# Nanobody mutations against a bacterial 2Fe-2S ferredoxin-type domain protein

The target is a bacterial 2Fe-2S ferredoxin-type domain-containing protein.

Target sequence: MRRCPERYPARVHHEVELRRRVRDRIETLRVELADGATLRDAARGAGLPIARACGGLSLCAHCGLQVLSGAEHLSAETPEETRAKQRNRVPAEQRLSCQARVGGPVVVTARYW

Starting nanobody, numbered sequentially rather than by an antibody scheme: QVQLQESGGGLVQPGGSLRLSCAASGFTDDIAVMGWFRQAPGKEREFVAASGRYNGRTNYADSVKGRFTISTDNAKNTVYLQMNSLNSGDTAVYYCAARTKYSPTADEEEKYDYWGQGTQVTVSS

Computed backbone of the complex, before any changes:
Amino acid sequence: MRRCPERYPARVHHEVELRRRVRDRIETLRVELADGATLRDAARGAGLPIARACGGLSLCAHCGLQVLSGAEHLSAETPEETRAKQRNRVPAEQRLSCQARVGGPVVVTARYW
Amino acid sequence: QVQLQESGGGLVQPGGSLRLSCAASGFTDDIAVMGWFRQAPGKEREFVAASGRYNGRTNYADSVKGRFTISTDNAKNTVYLQMNSLNSGDTAVYYCAARTKYSPTADEEEKYDYWGQGTQVTVSS
């Protein structure tokens, strides 16, 4: 076995497409992540800026991503995420990338990319 | 289509060094990771090293950590493998490989979409 014996057998992976506008075109970056990884993990894998302002403790809402498709493949918002979005006027259709976990294919973007 | 061309292989004495190069040509915009695998006679092909194009992260097999260094020149679509402190266990055909999706786990051979023809490295006295 090429992997460490302590690791589990092959795991389900999900593709996250990250899109950003570069001048007049859309650049697409593709990241594969283990089931349950966060959208923040996807952005970090793609080398795209993502906020860490709250240190992961409080939902400061600086990490919002726009979900272009595949929202049904993300973990449900917790009441905590929903409240943080309301306090910080984050659009209802966005997800906080530090909270949203991936369970299937999803396409995301952000205004700050 | 992407084509990968390795160079730099050869015969070297134990303790010596070699630098392998791999140039990618064709539709290279979609390449997310470039890396190296190797296959010794009678053995399965094994992961050596990889470099992520999006984020610059590198991965190494434990057997080469501290001795091999992967680097890239993205302007030339080229990846390099600097191999130092070579020993007989490093004798193998070295293959350049590329994949179009990034993953933190770079060692999954089946995930690589493009492969070079290989270059022979032989370490003998």

All structures and effects described here come from computational prediction, not measurement.

## CDR3 and the target strand

Trial 1 is Y102R. The binder's Tyr102 pairs its backbone with target Arg30 and Glu32 and rests against target Val31 and Gly45. The Y102R variant is predicted to be a far weaker binder than the running best, here the starting design. It has no reliable bound position. Arginine could form the same backbone hydrogen bonds, so the likely cause is the lost ring or the added charge.

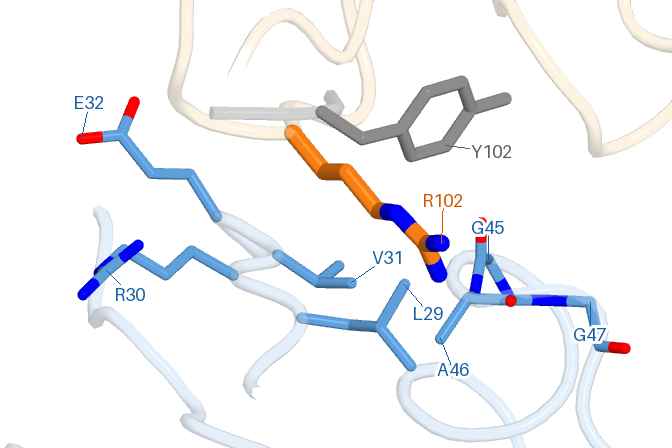
Y102R laid onto the earlier pose near target Arg30, Val31, Glu32 and Gly45, with the old side chain gray, the new one orange and target residues blue. Only one of the repeated predictions is pictured each time, with dashes for its possible hydrogen bonds; a bond that most other predictions lack is treated as absent in the text.

Trial 2, E109Q, neutralizes the binder's Glu109, which has no lasting target contact. With the running best as the baseline, E109Q keeps predicted affinity about level and is not retained. Gln109 finds no steady partner either. Binder Pro104 loses its contact with target Leu33, at no evident cost.

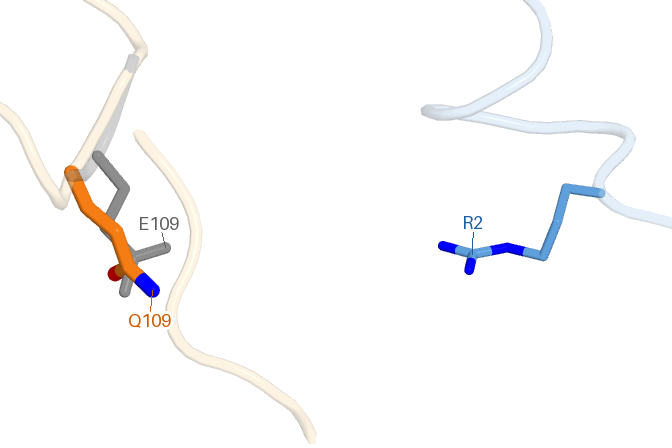
E109Q with target Arg2.

Trial 3, E109L, gives the same unengaged position a hydrophobic side chain. Introducing E109L is expected to leave binding essentially intact. Leu109 also makes no lasting contact, suggesting that this position contributes little, and Glu109 stays.

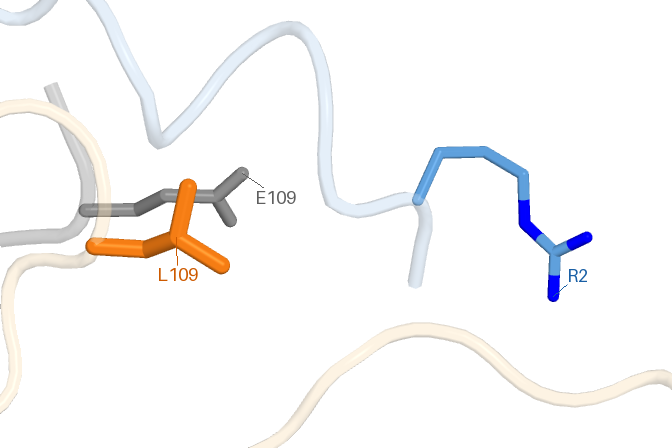
E109L with target Arg2.

Trial 4, R99I, replaces the binder's Arg99, which forms a salt bridge with target Glu32. The calculations indicate that R99I strongly disfavors complex formation. No dependable complex emerges, probably because a short, uncharged isoleucine cannot pair with the carboxylate.

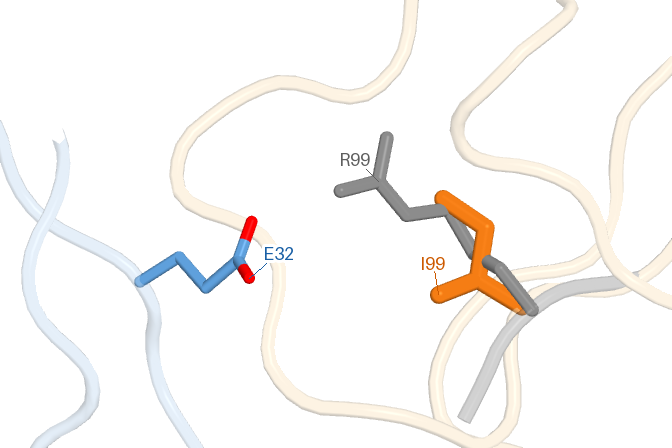
R99I laid onto the earlier pose, with target Glu32.

Trial 5, E108N, changes the binder's Glu108, which only grazes target Arg3 and His13. In this mutant, predicted binding is roughly preserved. Asn108 has no steady contact, so those marginal interactions appear dispensable. The running best is unchanged.

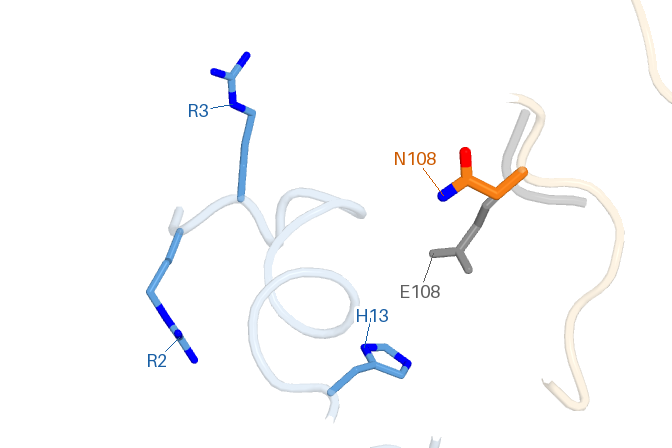
E108N with target Arg2, Arg3 and His13.

## CDR2 beside target Leu29 and Arg30

Trial 6, Y54F, removes the hydroxyl from the binder's Tyr54, which lies against target Leu29 and Ala46 and hydrogen-bonds to the backbone of target Arg30. The computed binding call for Y54F is a large loss. The variant cannot be placed on the target with confidence. Since phenylalanine keeps the ring, the missing hydrogen bond is the likeliest reason.

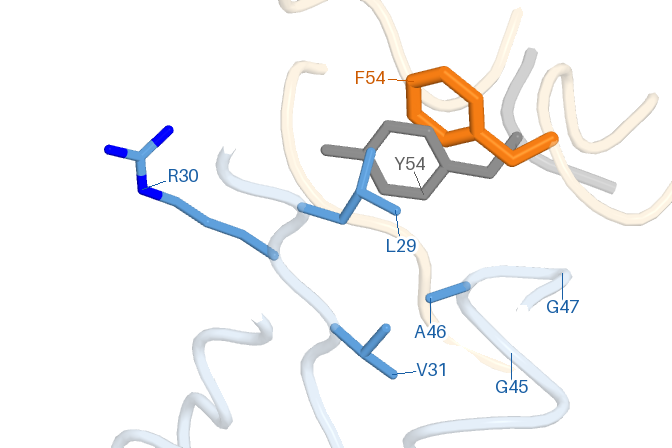
Y54F with target Leu29, Arg30 and Ala46.

## CDR3 around target Glu32 and the helix

Trial 7, K111H, replaces the binder's Lys111, another salt-bridge partner of target Glu32. The K111H variant is modelled as a much weaker binder than the running best. It settles into no convincing pose. Histidine is shorter and mostly neutral, so it probably cannot maintain the bridge.

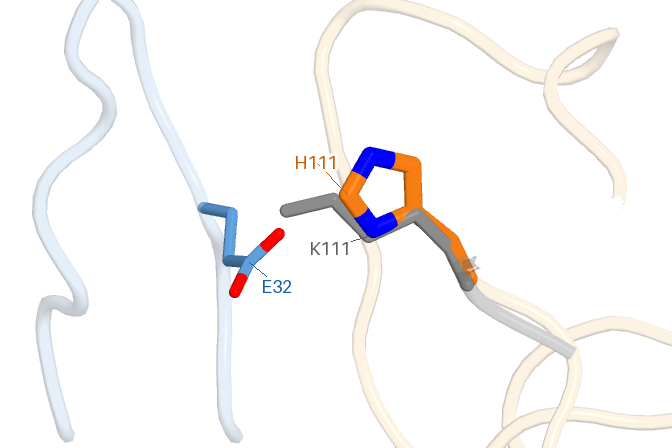
K111H laid onto the earlier pose, with target Glu32.

Trial 8 is K101I. The binder's Lys101 lies across target Glu15, Arg30 and Glu32, forming salt bridges with both glutamates. Relative to the running best, K101I raises predicted affinity, and it is carried forward. Ile101 gives up both bridges but touches the same residues plus target Val31. Elsewhere, binder Thr100 gains a hydrogen bond to target Arg30, while binder Glu108 comes close to the like-charged target Glu32. A β-branched side chain favors an extended backbone and may fit this strand well enough to outweigh the electrostatic cost.

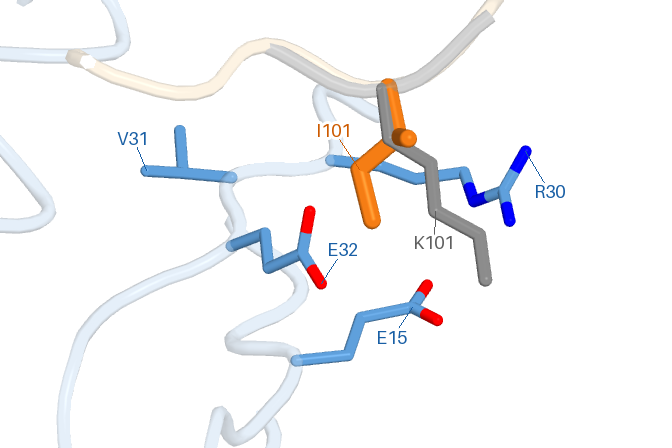
K101I with target Glu15, Arg30, Val31 and Glu32.

Trial 9, P104Y, changes the binder's Pro104, which in the running best only brushes target Glu32. Introducing P104Y is predicted to raise binding, and it joins K101I in the running best. Tyr104 sits against target Leu33, Asp41 and Gly45 and hydrogen-bonds to the backbone of the latter two, both in a helix. Binder Ser103 also gains contact with target Glu32. The ring likely helps by spanning strand and helix, with its hydroxyl making bonds that proline cannot.

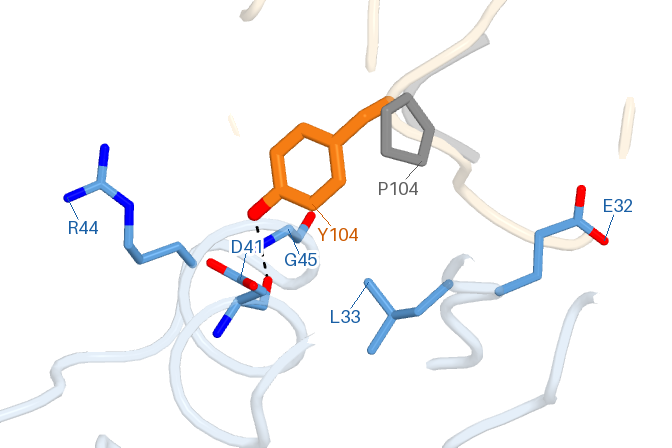
P104Y with target Glu32, Leu33, Asp41, Arg44 and Gly45.

Trial 10, T100L, replaces the binder's Thr100, now hydrogen-bonded to target Arg30. By calculation, T100L heavily disfavors complex formation. Leu100 holds no steady contact, and the binder shifts on the target. Losing the hydrogen bond, or accommodating a larger nonpolar group, may displace the loop.

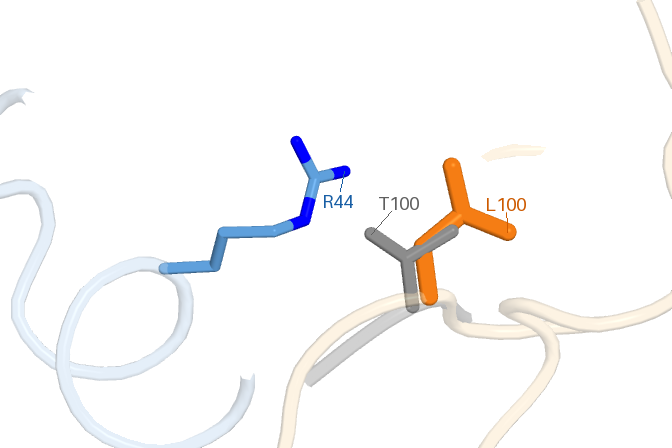
T100L with the old binder laid onto the new pose, near target Arg44.

Trial 11, Y102L, returns to the binder's Tyr102, still backbone-paired with target Arg30 and Glu32 and in contact with target Val31 and Gly45. Predicted binding of the mutant is sharply diminished, and no trustworthy pose results. As neutral leucine fares poorly just as arginine does, the loss of tyrosine's flat ring explains both results better than charge.

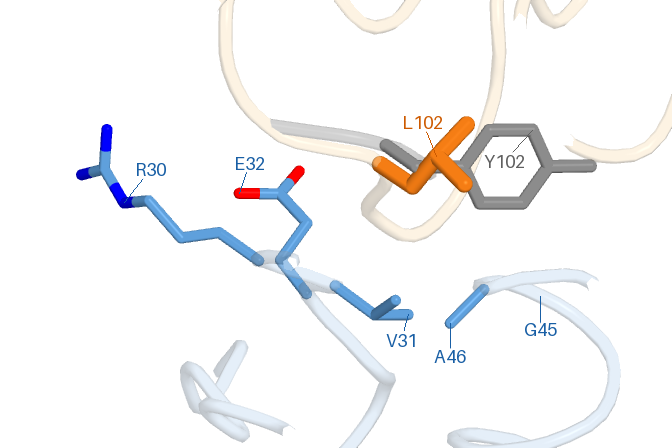
Y102L laid onto the earlier pose, with target Arg30, Val31, Glu32 and Gly45.

## CDR1

Trial 12, D30S, removes the charge of the binder's Asp30, which has no persistent target contact. The predicted binding call is no appreciable change. Ser30 is equally unengaged, presumably too distant to matter, and the mutation is not kept.

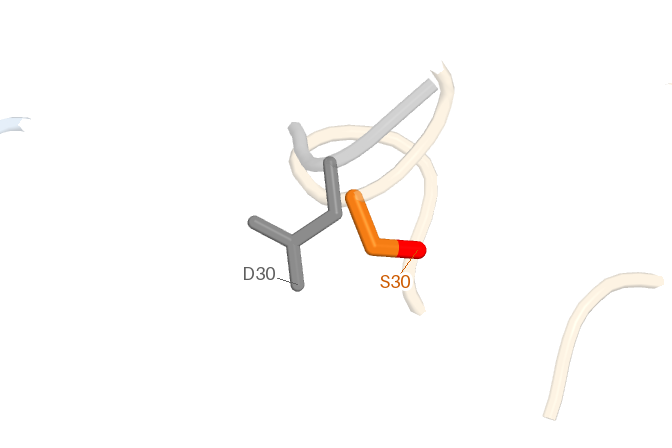
D30S, with no target residue close enough to draw.

## The basic residues of CDR3

Trial 13 repeats K111H on the K101I/P104Y background, where binder Lys111 still bridges to target Glu32. This variant is predicted to bind far more weakly than the running best. Again no reliable complex forms, suggesting that the added contacts elsewhere cannot replace this charge pair.

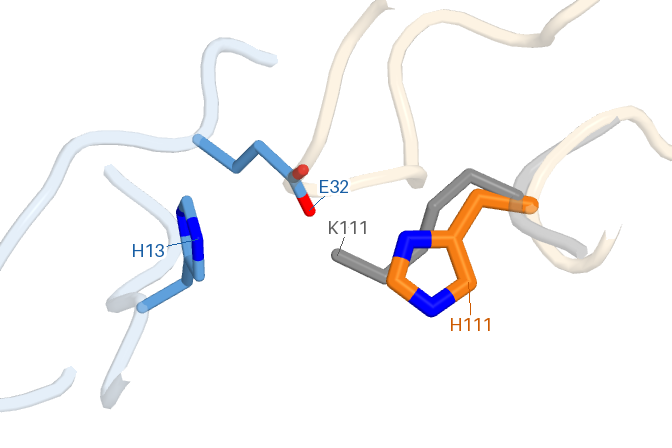
K111H laid onto the earlier pose, with target His13 and Glu32.

Trial 14, R99N, puts a neutral polar residue in place of binder Arg99, also still bridged to target Glu32. Against the running best, R99N greatly lowers computed affinity. The binder's placement becomes uncertain. Taken with R99I, this points to a need for arginine's charge and reach, which polarity alone does not supply.

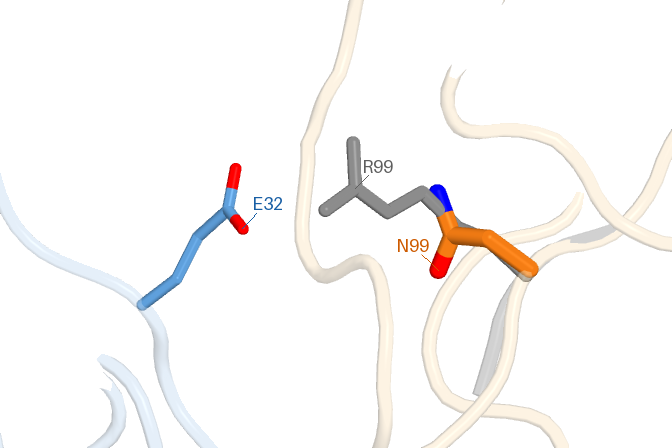
R99N laid onto the earlier pose, with target Glu32.

## CDR2 at the end of the target helix

Trial 15, N55S, shortens the binder's Asn55, which hydrogen-bonds to the backbone of target Gly45. Introducing N55S is expected to lower binding. Ser55 only skims target Gly45 and Gly47 and is probably too short to keep the bond.

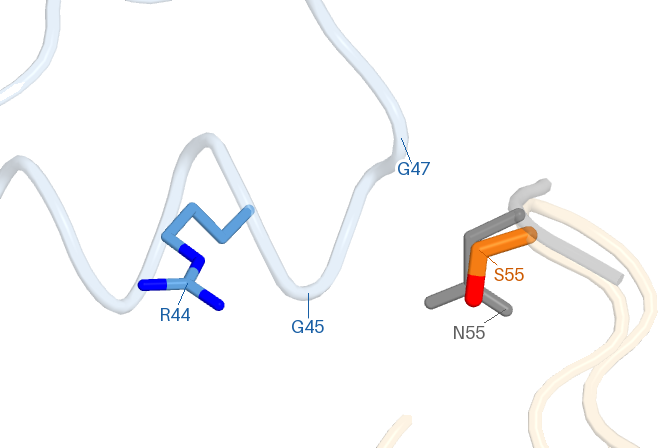
N55S with target Arg44, Gly45 and Gly47.

Trial 16, Y54V, replaces binder Tyr54, which still contacts target Leu29 and Ala46 and bonds to the backbone of target Arg30. The calculations indicate that Y54V disfavors complex formation. Val54 touches target Gly47 instead, and binder Ser103 gains a hydrogen bond to target Glu32. Both substitutions at position 54 remove the hydroxyl, a plausible shared cause. The contacts do not establish why valine costs less than phenylalanine, and the two trials start from different backgrounds.

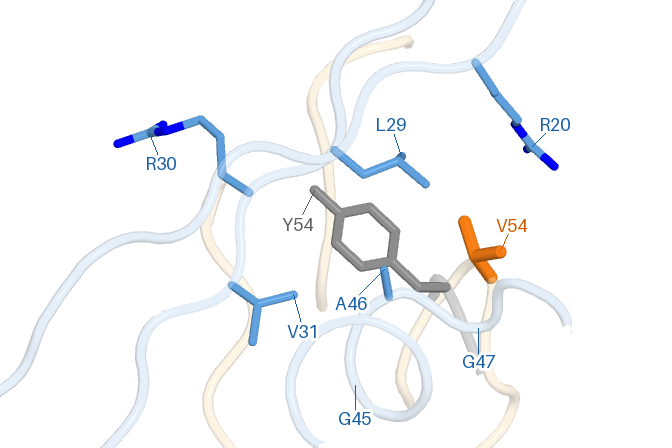
Y54V with target Leu29, Arg30, Ala46 and Gly47.

## The whole interface

The best design overall is K101I/P104Y. Its interface is confidently modelled, and it is predicted to bind far better than the starting nanobody.

Final sequence: QVQLQESGGGLVQPGGSLRLSCAASGFTDDIAVMGWFRQAPGKEREFVAASGRYNGRTNYADSVKGRFTISTDNAKNTVYLQMNSLNSGDTAVYYCAARTIYSYTADEEEKYDYWGQGTQVTVSS

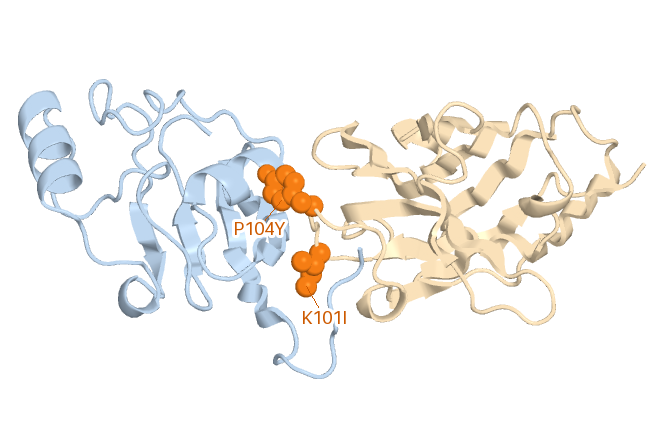
The final complex, with the target pale blue, the binder pale orange and the K101I/P104Y side chains as orange spheres.

The predictions favor a binder whose CDR3 runs along the target strand from Arg30 to Leu33. On the binder, that means tyrosine at 102 for backbone pairing and ring contact, a small hydrogen-bonding threonine at 100, and isoleucine over lysine at 101. Tyrosine at 104 extends the interface along the target helix. Long, positive side chains at 99 and 111 pair with target Glu32. In CDR2, Tyr54 and Asn55 supply polar groups that reach the target backbone.

The changes to avoid, by these predictions, are shortening and neutralizing binder Arg99 or Lys111, removing the ring of Tyr102 or the hydroxyl of Tyr54, placing leucine at 100, and trimming Asn55. Binder positions 30, 108 and 109 tolerate the mutations tried but offer no predicted gain.